# Fitting an antibody to the GTPase Der

The surface our antibody covers has a helical face, a neighbouring patch of strands rich in aromatic side chains, and an extended loop near the start of the sequence. It belongs to the GTPase Der from a Deltaproteobacteria bacterium, and the binder is an antibody Fv.

Target: MSANNALRVTTGALNDLLAHATARVQPPSDKGKRLKIYYITQPSTRPPTFVCFVNKKELFHFSYQRYLENQIRESFGLSGTPVRIIARERGE

Starting design: VH: EVQLQQSGPELEKPGASVKISCMASGYTFTNSAINWVKQSNGKSLEWIGNIFPLFGDTRYNQKFKDKATLTVDKSSSTAYMQLKSLTSEDSAVYYCARDRAVSSSDDDDIYWGQGTSVTVSS VL: DIVMTQSPATLSVTPGDRVSLSCRASQSVLSYLHWYQQKSHESPRLLIKYASESVIPSRFSGSGSGSDFTLSINSVEPEDVGVYYCQNTGIGSVTFGSGTKLEIK

In silico complex, binder last:
Amino acid sequence: MSANNALRVTTGALNDLLAHATARVQPPSDKGKRLKIYYITQPSTRPPTFVCFVNKKELFHFSYQRYLENQIRESFGLSGTPVRIIARERGE
Amino acid sequence: EVQLQQSGPELEKPGASVKISCMASGYTFTNSAINWVKQSNGKSLEWIGNIFPLFGDTRYNQKFKDKATLTVDKSSSTAYMQLKSLTSEDSAVYYCARDRAVSSSDDDDIYWGQGTSVTVSS
Amino acid sequence: DIVMTQSPATLSVTPGDRVSLSCRASQSVLSYLHWYQQKSHESPRLLIKYASESVIPSRFSGSGSGSDFTLSINSVEPEDVGVYYCQNTGIGSVTFGSGTKLEIK
């Protein structure tokens, strides 16, 4: 469990996952605006922490965040490991 | 077609700095990260870091975080790598390489520049 | 960092031979492994992505997952001379193997 807390994943692998995940389950929309996730990176570990660069943070609904967390855990063998996702807009 | 055109060879003295350019064409520059790779002695390949042009986000191999600085100029579709405090151990060929595009409509291949030779003389 | 160990270091072959190049990771990289060919005075060229996805229709094929990977050339030709690298592209920092030099007898 705690050994996975330090796992680091490359941005290449994360963005491959992002492409698959968003193709399988389309990001949410609200009032005619659809969440766009431009890029994902992993700035830190303990716990593994991921930043999604998005068009609008308020479109990053909790259910979609949970979906991405589960995709990350499944793809990188992080079952049982808490992961954190943070959304950022341009200029943040 | 995707192309990454790097700047020409550099000959520098110890202690100097050098800035290598990588001009991209044939795709949407802001949609893919640019990686930088060092090749020493024509063999050893080491990843230096990457930059995502749209946000300017950078990640570095810990070994190079105090040696290399990655930047972009979105208006010219050009990525840059600056190497500071040059020593003979920095003599190598340096490559830029495009990651797969994030957009589902772009191709997902990886493309490399032609390389830039840096020679640090005593 | 994940150490990528390639063997053999040099492989001398006759045109038409079927050959296999080995790449072993010090810990699992799942399927996040690329194979490159680098000819003299050229940049690396991607041959295989994600362990087994061929970039070009060719005599090259890749197999393996986890920590053991193989690049196969089903009939070597003189233009295949060069150095072949594997790359961990998924776990930890990006790391490369030391290469296998393919040469013609």
């Amino acid at each position: 469990m705690s050994a996975n807390n330090a796992l680091r994943v490359t941005t290449g692998a994360l963005n491959d996952l992002l492409a698959h995940a968003t193709a399988r389950v389309q990001p949410p929309s609200d009032k005619g605006k659809r969440l766009k996730i431009y890029y994902i990176t992993q700035p830190s570990t303990r716990p593994p922490t991921f930043v999604c660069f998005v068009n609008k943070k308020e479109l990053f609904h909790f259910s979609y965040q949970r979906y991405l967390e589960n995709q990350i855990r499944e793809s990188f063998g992080l079952s049982g490991t808490p992961v954190r996702i943070i959304a950022r807009e341009r200029g943040e | 077609e995707v192309q990454l055109q790097q700047s020409g060879p550099e000959l520098e003295k110890p202690g100097a700095s050098v800035k290598i350019s990588c001009m991209a064409s044939g795709y949407t520059f802001t949609n893919s990260a640019i990686n930088w790779v060092k090749q020493s002695n024509g063999k050893s390949l080491e990843w230096i870091g990457n930059i995502f042009p749209l946000f300017g986000d950078t990640r570095y191999n810990q070994k190079f975080k105090d040696k290399a600085t990655l930047t972009v100029d979105k208006s010219s579709s050009t990525a840059y790598m600056q190497l500071k405090s040059l020593t003979s151990e920095d003599s190598a060929v340096y490559y830029c390489a495009r990651d797969r595009a994030v957009s589902s409509s772009d191709d997902d291949d990886i493309y490399w520049g032609q390389g830039t030779s840096v020679t640090v003389s005593s | 960092d994940i150490v990528m160990t390639q063997s053999p270091a040099t492989l001398s072959v006759t045109p038409g031979d079927r050959v296999s190049l080995s790449c072993r990771a010090s810990q699992s990289v799942l399927s996040y492994l690329h194979w490159y060919q680098q000819k003299s005075h050229e940049s690396p060229r991607l041959l295989i992505k994600y362990a087994s996805e061929s970039v070009i229709p060719s005599r090259f094929s890749g197999s393996g997952s986890g920590s053991d990977f193989t690049l196969s050339i089903n009939s070597v030709e003189p233009e295949d001379v060069g150095v072949y690298y594997c790359q961990n592209t998924g776990i930890g920092s990006v790391t490369f193997g030391s290469g296998t030099k393919l040469e013609i007898k």

Every structure and every change in binding here is computed, and none is measured. Numbering runs sequentially along each chain, and residues without a chain name are the target's.

At the start, heavy-chain CDR-H2 covers Tyr38, Tyr39 and Phe53, while CDR-H3 reaches the helix at Asn15 and Asp16. Light-chain CDR-L1 rests against Phe76, and CDR-L3 forms backbone hydrogen bonds with Arg8 and Thr10.

## 1. Heavy-chain S103G, light-chain I91Y and S93P

So here's the deal with this mutant: it is predicted to bind better, and becomes the current lead. Light-chain Ile91 only grazes the target, whereas tyrosine lies against Leu7, Val9 and Phe76 and hydrogen-bonds to the Phe76 backbone. Neither the new glycine nor the proline makes steady contact. A ring filling a hydrophobic patch is a plausible explanation, but the three mutations share the credit.

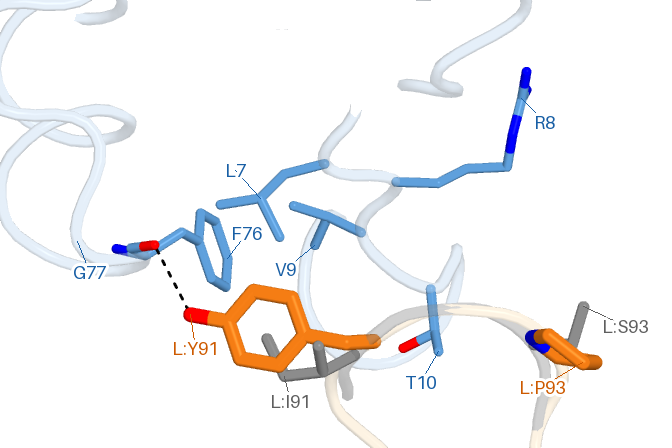
Light-chain I91Y and S93P, with old side chains gray, new ones orange, and target residues including Leu7, Val9 and Phe76 blue. These views use one predicted model apiece and draw its polar contacts as dashes; some don't hold up in repeat predictions, and the text doesn't count them.

## 2. Heavy-chain R100Q

In silico, this mutant's affinity is on par with the current lead, which stays. The CDR-H3 arginine forms a salt bridge with Asp16. Glutamine loses the bridge but still lies against that residue, so the charge appears dispensable.

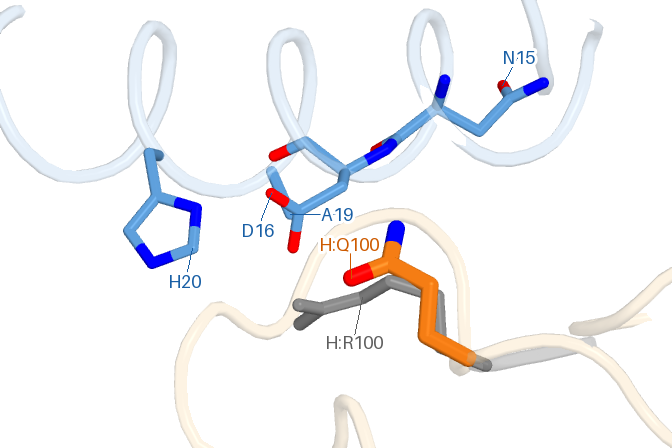
Heavy-chain R100Q beside Asn15, Asp16 and Ala19.

## 3. Heavy-chain R100Y

When you put R100Y into the heavy chain, predicted affinity falls. Tyrosine also touches Asp16 without a salt bridge, and CDR-H2 loses some contact with Thr11 and Tyr39. Since glutamine is tolerated, the rigid ring is a likelier problem than the missing charge.

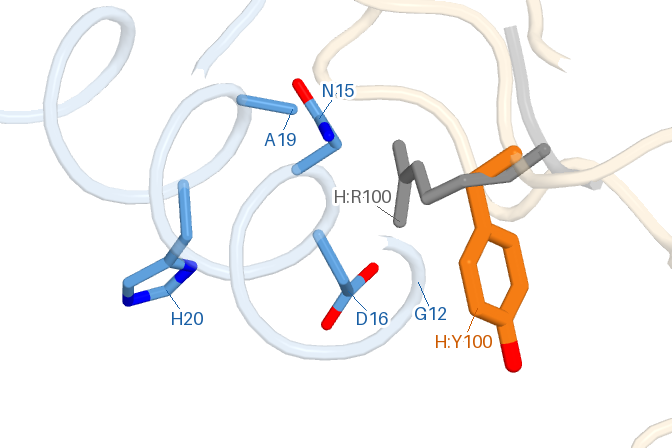
Heavy-chain R100Y beside Gly12, Asn15 and Asp16.

## 4. Heavy-chain F52L and R100P, light-chain Y91I

Adding these three should make binding far weaker. The mutant has no reliable bound structure. It gives up the heavy-chain ring against Thr11 and Tyr39, the salt bridge to Asp16, and the light-chain tyrosine at Phe76. Proline also constrains CDR-H3, but we cannot single out a cause.

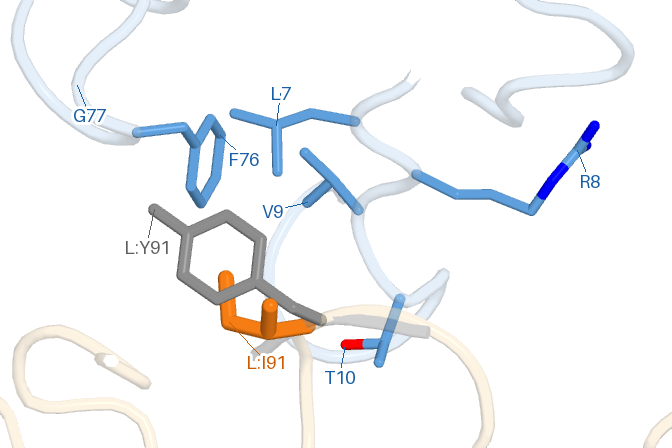
Light-chain Y91I, laid onto the current lead's pose, near Leu7, Val9 and Phe76.

## 5. Heavy-chain R100N, light-chain G90T

If this pair is applied, binding is expected to go down. Asparagine, shorter than arginine or glutamine, only brushes Gly12 and Asp16. Light-chain Thr90 keeps the backbone hydrogen bond to Thr10, while light-chain Tyr32 trades its bond to the Ser75 backbone for one to Asp16. Either short reach or the added threonine side chain could be responsible.

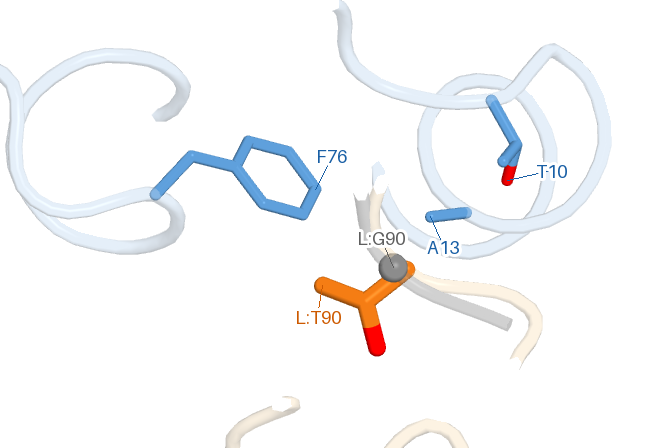
Light-chain G90T near Thr10, Ala13 and Phe76.

## 6. Heavy-chain L54G

If L54G is tested, it should come out level with the current lead, and it is not kept. The CDR-H2 leucine rests against Tyr38 and Tyr39. Glycine gives that up, but its backbone hydrogen-bonds to Arg90, and heavy-chain Ala33 now meets Tyr39. The gains may offset the loss.

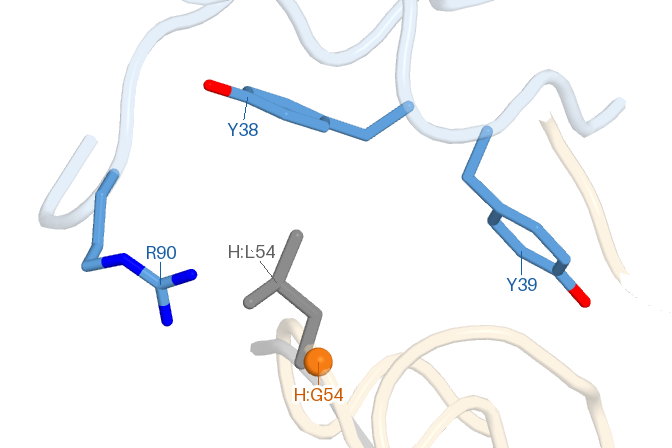
Heavy-chain L54G beside Tyr38, Tyr39 and Arg90.

## 7. Heavy-chain D57I, light-chain L30M and Y32P

Here's the deal with this trio: it is predicted to bind far worse, with no dependable pose. In the current lead, heavy-chain Asp57 touches Tyr39, and both light-chain residues touch Phe76. Proline cannot supply the tyrosine's hydrogen bond to Ser75 and may distort CDR-L1, though any of the mutations could contribute.

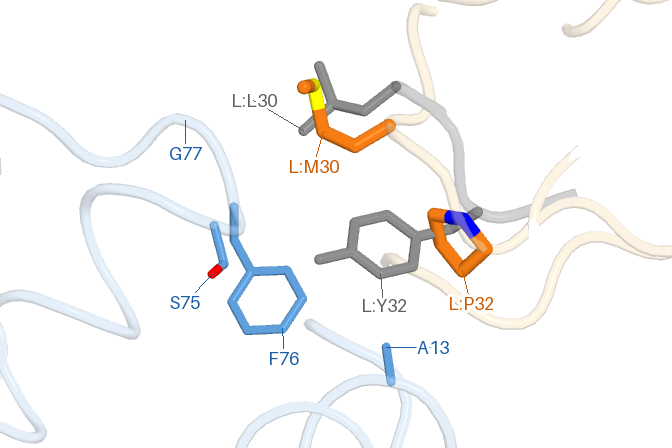
Light-chain Y32P and L30M, laid onto the current lead's pose, near Ala13, Ser75 and Phe76.

## 8. Light-chain Y32K

In silico, this mutant's affinity improves, and it becomes the current lead. The tyrosine touches Ala13 and Phe76 and bonds to the Ser75 backbone. Lysine lets go of Ala13, keeps the rest, and adds a hydrogen bond to the Ser75 side chain. It probably suits this helix end because its hydrocarbon stem can lie along Phe76 while its amino group reaches the serine's oxygens.

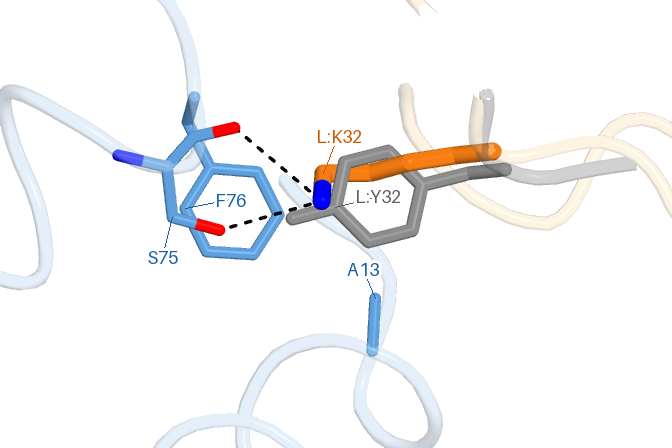
Light-chain Y32K beside Ala13, Ser75 and Phe76.

## 9. Heavy-chain F52E and V102L

When you put these two in, computed affinity falls. Heavy-chain Phe52 now spans Thr11, Asn15, Tyr39 and Thr41, and glutamate retains only Tyr39. In CDR-H3, leucine keeps Asn15 but loses the valine's contacts with Leu18 and Tyr39. Both mutations thin the packing, and partly burying a charge may add to the cost.

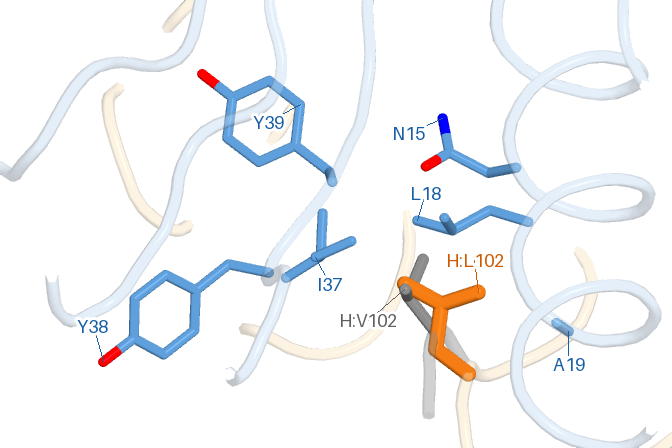
Heavy-chain V102L near Asn15, Leu18 and Tyr39.

## 10. Heavy-chain F52W

Adding F52W should make binding far weaker. No credible pose emerges, so there are no new contacts to inspect. The phenylalanine sits between the helix at Thr11 and the strand at Tyr39, and the larger indole probably does not fit.

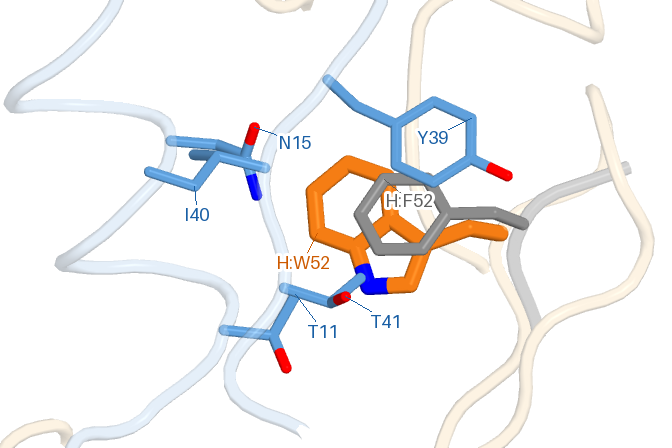
Heavy-chain F52W, laid onto the current lead's pose, near Thr11, Asn15, Tyr39 and Thr41.

## 11. Heavy-chain L54G

If L54G is applied with light-chain Lys32 in place, predicted binding stays flat, and the current lead stands. Again, packing against Tyr38 and Tyr39 gives way to a backbone bond with Arg90. The leucine looks optional in both backgrounds.

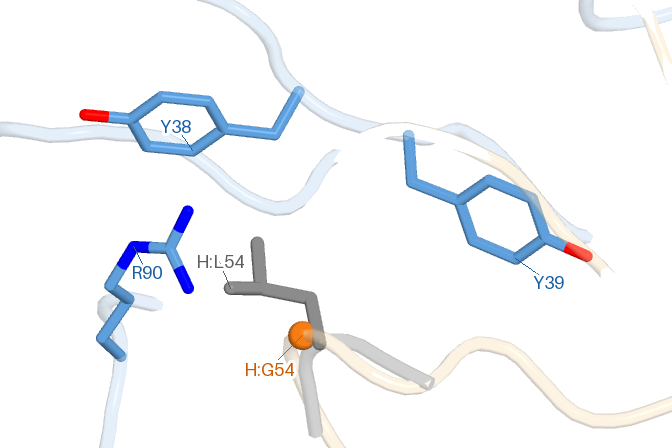
Heavy-chain L54G with Tyr38, Tyr39 and Arg90.

## 12. Heavy-chain R59M, light-chain L30I and G90R

If this mutant is tested, it should come out far behind the current lead. Methionine removes a like-charge pairing with Arg8 but loses a hydrogen bond to the Val9 backbone. Isoleucine still touches Phe76. Light-chain Arg90 now contacts Phe76 and bonds to its backbone, while light-chain Tyr91 loses those same interactions. The arginine may be displacing a better partner, although it is not tested alone.

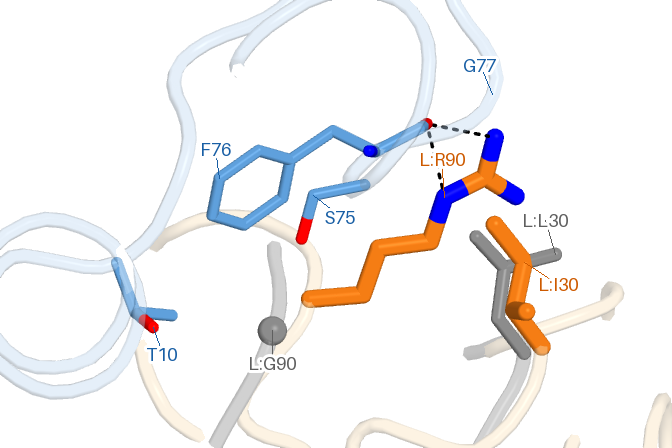
Light-chain G90R and L30I near Thr10, Ser75 and Phe76.

## 13. Heavy-chain F52W, light-chain Y91F

The deal with this pair is that modelled binding is far worse, without a trustworthy pose. At light-chain position 91, phenylalanine lacks the hydroxyl for bonding to the Phe76 backbone. But the tryptophan has this outcome by itself, so we learn little about that hydroxyl.

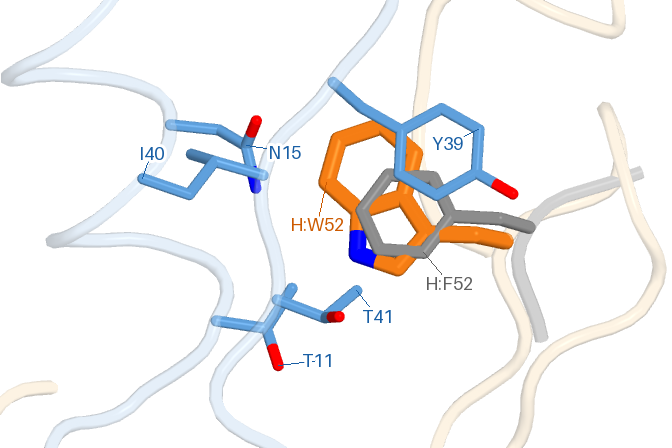
Heavy-chain F52W, laid onto the current lead's pose, with Thr11, Asn15 and Tyr39.

## 14. Heavy-chain F55Y and R59L, light-chain L30T

In silico, affinity matches the current lead, and these mutations are left behind. Heavy-chain Tyr55 keeps Tyr39, Phe53 and Arg90 but loses Tyr38. Leucine drops both the repulsion from Arg8 and the bond to Val9, and threonine leaves Phe76 to skim Ser75. These positions may be forgiving, or the effects may cancel.

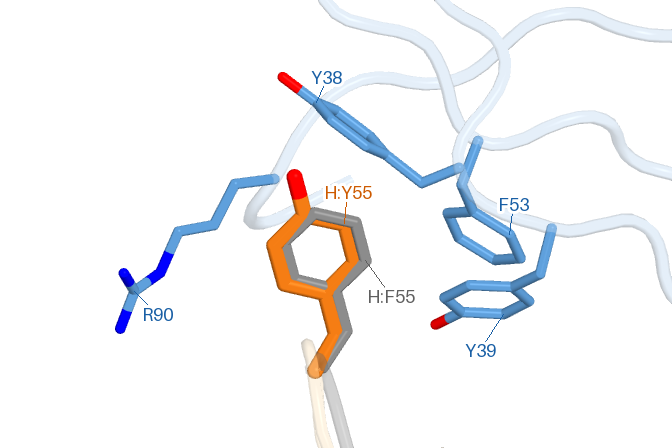
Heavy-chain F55Y among Tyr38, Tyr39, Phe53 and Arg90.

## 15. Heavy-chain F52L and G103N

When you put this pair in, predicted affinity rises, and the mutant becomes the current lead. Leucine keeps Thr11 and Tyr39 while giving up Asn15 and Thr41. In CDR-H3, where glycine hardly reaches Lys36, asparagine hydrogen-bonds to the Ile37 backbone. An amide suits exposed backbone, but neither mutation is isolated. F52L also appears in mutant 4, which suggests that the loss there depends on its companions.

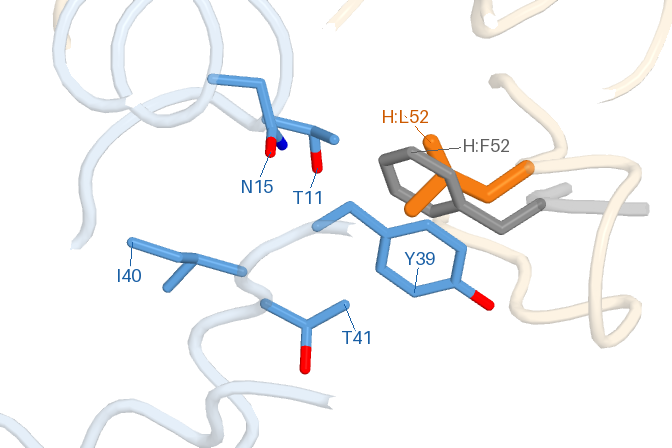
Heavy-chain F52L near Thr11, Asn15, Tyr39 and Thr41.

## 16. Heavy-chain R59S and N103D

Adding these should leave binding about the same, so the current lead stays. Serine escapes the like charge of Arg8 but loses the arginine's bond, now to the Gln42 backbone. Aspartate loses the Ile37 bond and only grazes Lys36. Relief of repulsion might compensate, or those bonds may be worth little.

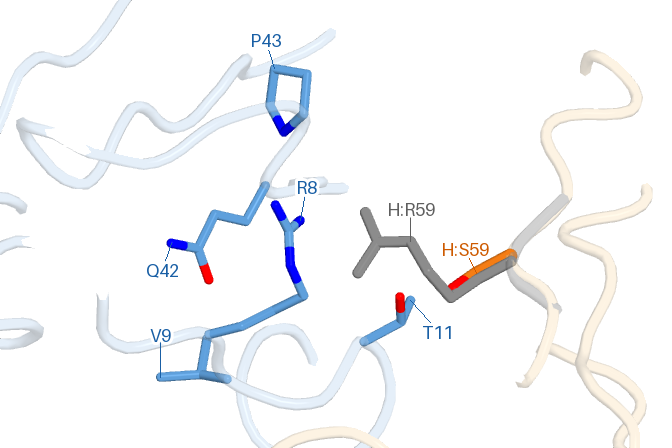
Heavy-chain R59S near Arg8, Thr11 and Gln42.

## What this target wants

The best design overall is mutant 15, predicted to bind far better than the start. It carries heavy-chain F52L and Asn103 in place of the original serine, plus light-chain Y32K, I91Y and S93P.

Final design: VH: EVQLQQSGPELEKPGASVKISCMASGYTFTNSAINWVKQSNGKSLEWIGNILPLFGDTRYNQKFKDKATLTVDKSSSTAYMQLKSLTSEDSAVYYCARDRAVNSSDDDDIYWGQGTSVTVSS VL: DIVMTQSPATLSVTPGDRVSLSCRASQSVLSKLHWYQQKSHESPRLLIKYASESVIPSRFSGSGSGSDFTLSINSVEPEDVGVYYCQNTGYGPVTFGSGTKLEIK

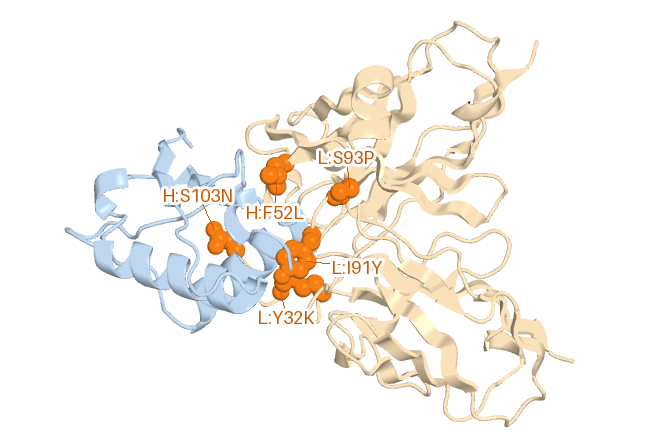
The final complex, with the target pale blue, the binder pale orange, and side chains that differ from the start as orange spheres.

On the light-chain side, the predictions favor residues that combine packing with hydrogen bonding around Ser75 and Phe76: lysine at 32, the only gain from a single mutation, and tyrosine at 91. They favor keeping glycine at 90, within the CDR-L3 stretch that pairs with the backbone of Arg8 and Thr10.

On the heavy-chain side, they favor a hydrophobic residue no larger than phenylalanine at 52, an aromatic ring at 55 over Tyr39 and Phe53, and a long, flexible polar side chain at 100 facing Asp16. Asparagine at 103 fits, though its own contribution is uncertain, and positions 54 and 59 look tolerant.

They argue against tryptophan at heavy-chain 52 and tyrosine at heavy-chain 100. With less certainty, since these come only in combinations, they also disfavor a charge at heavy-chain 52, bulk at light-chain 90, and proline at heavy-chain 100 or light-chain 32.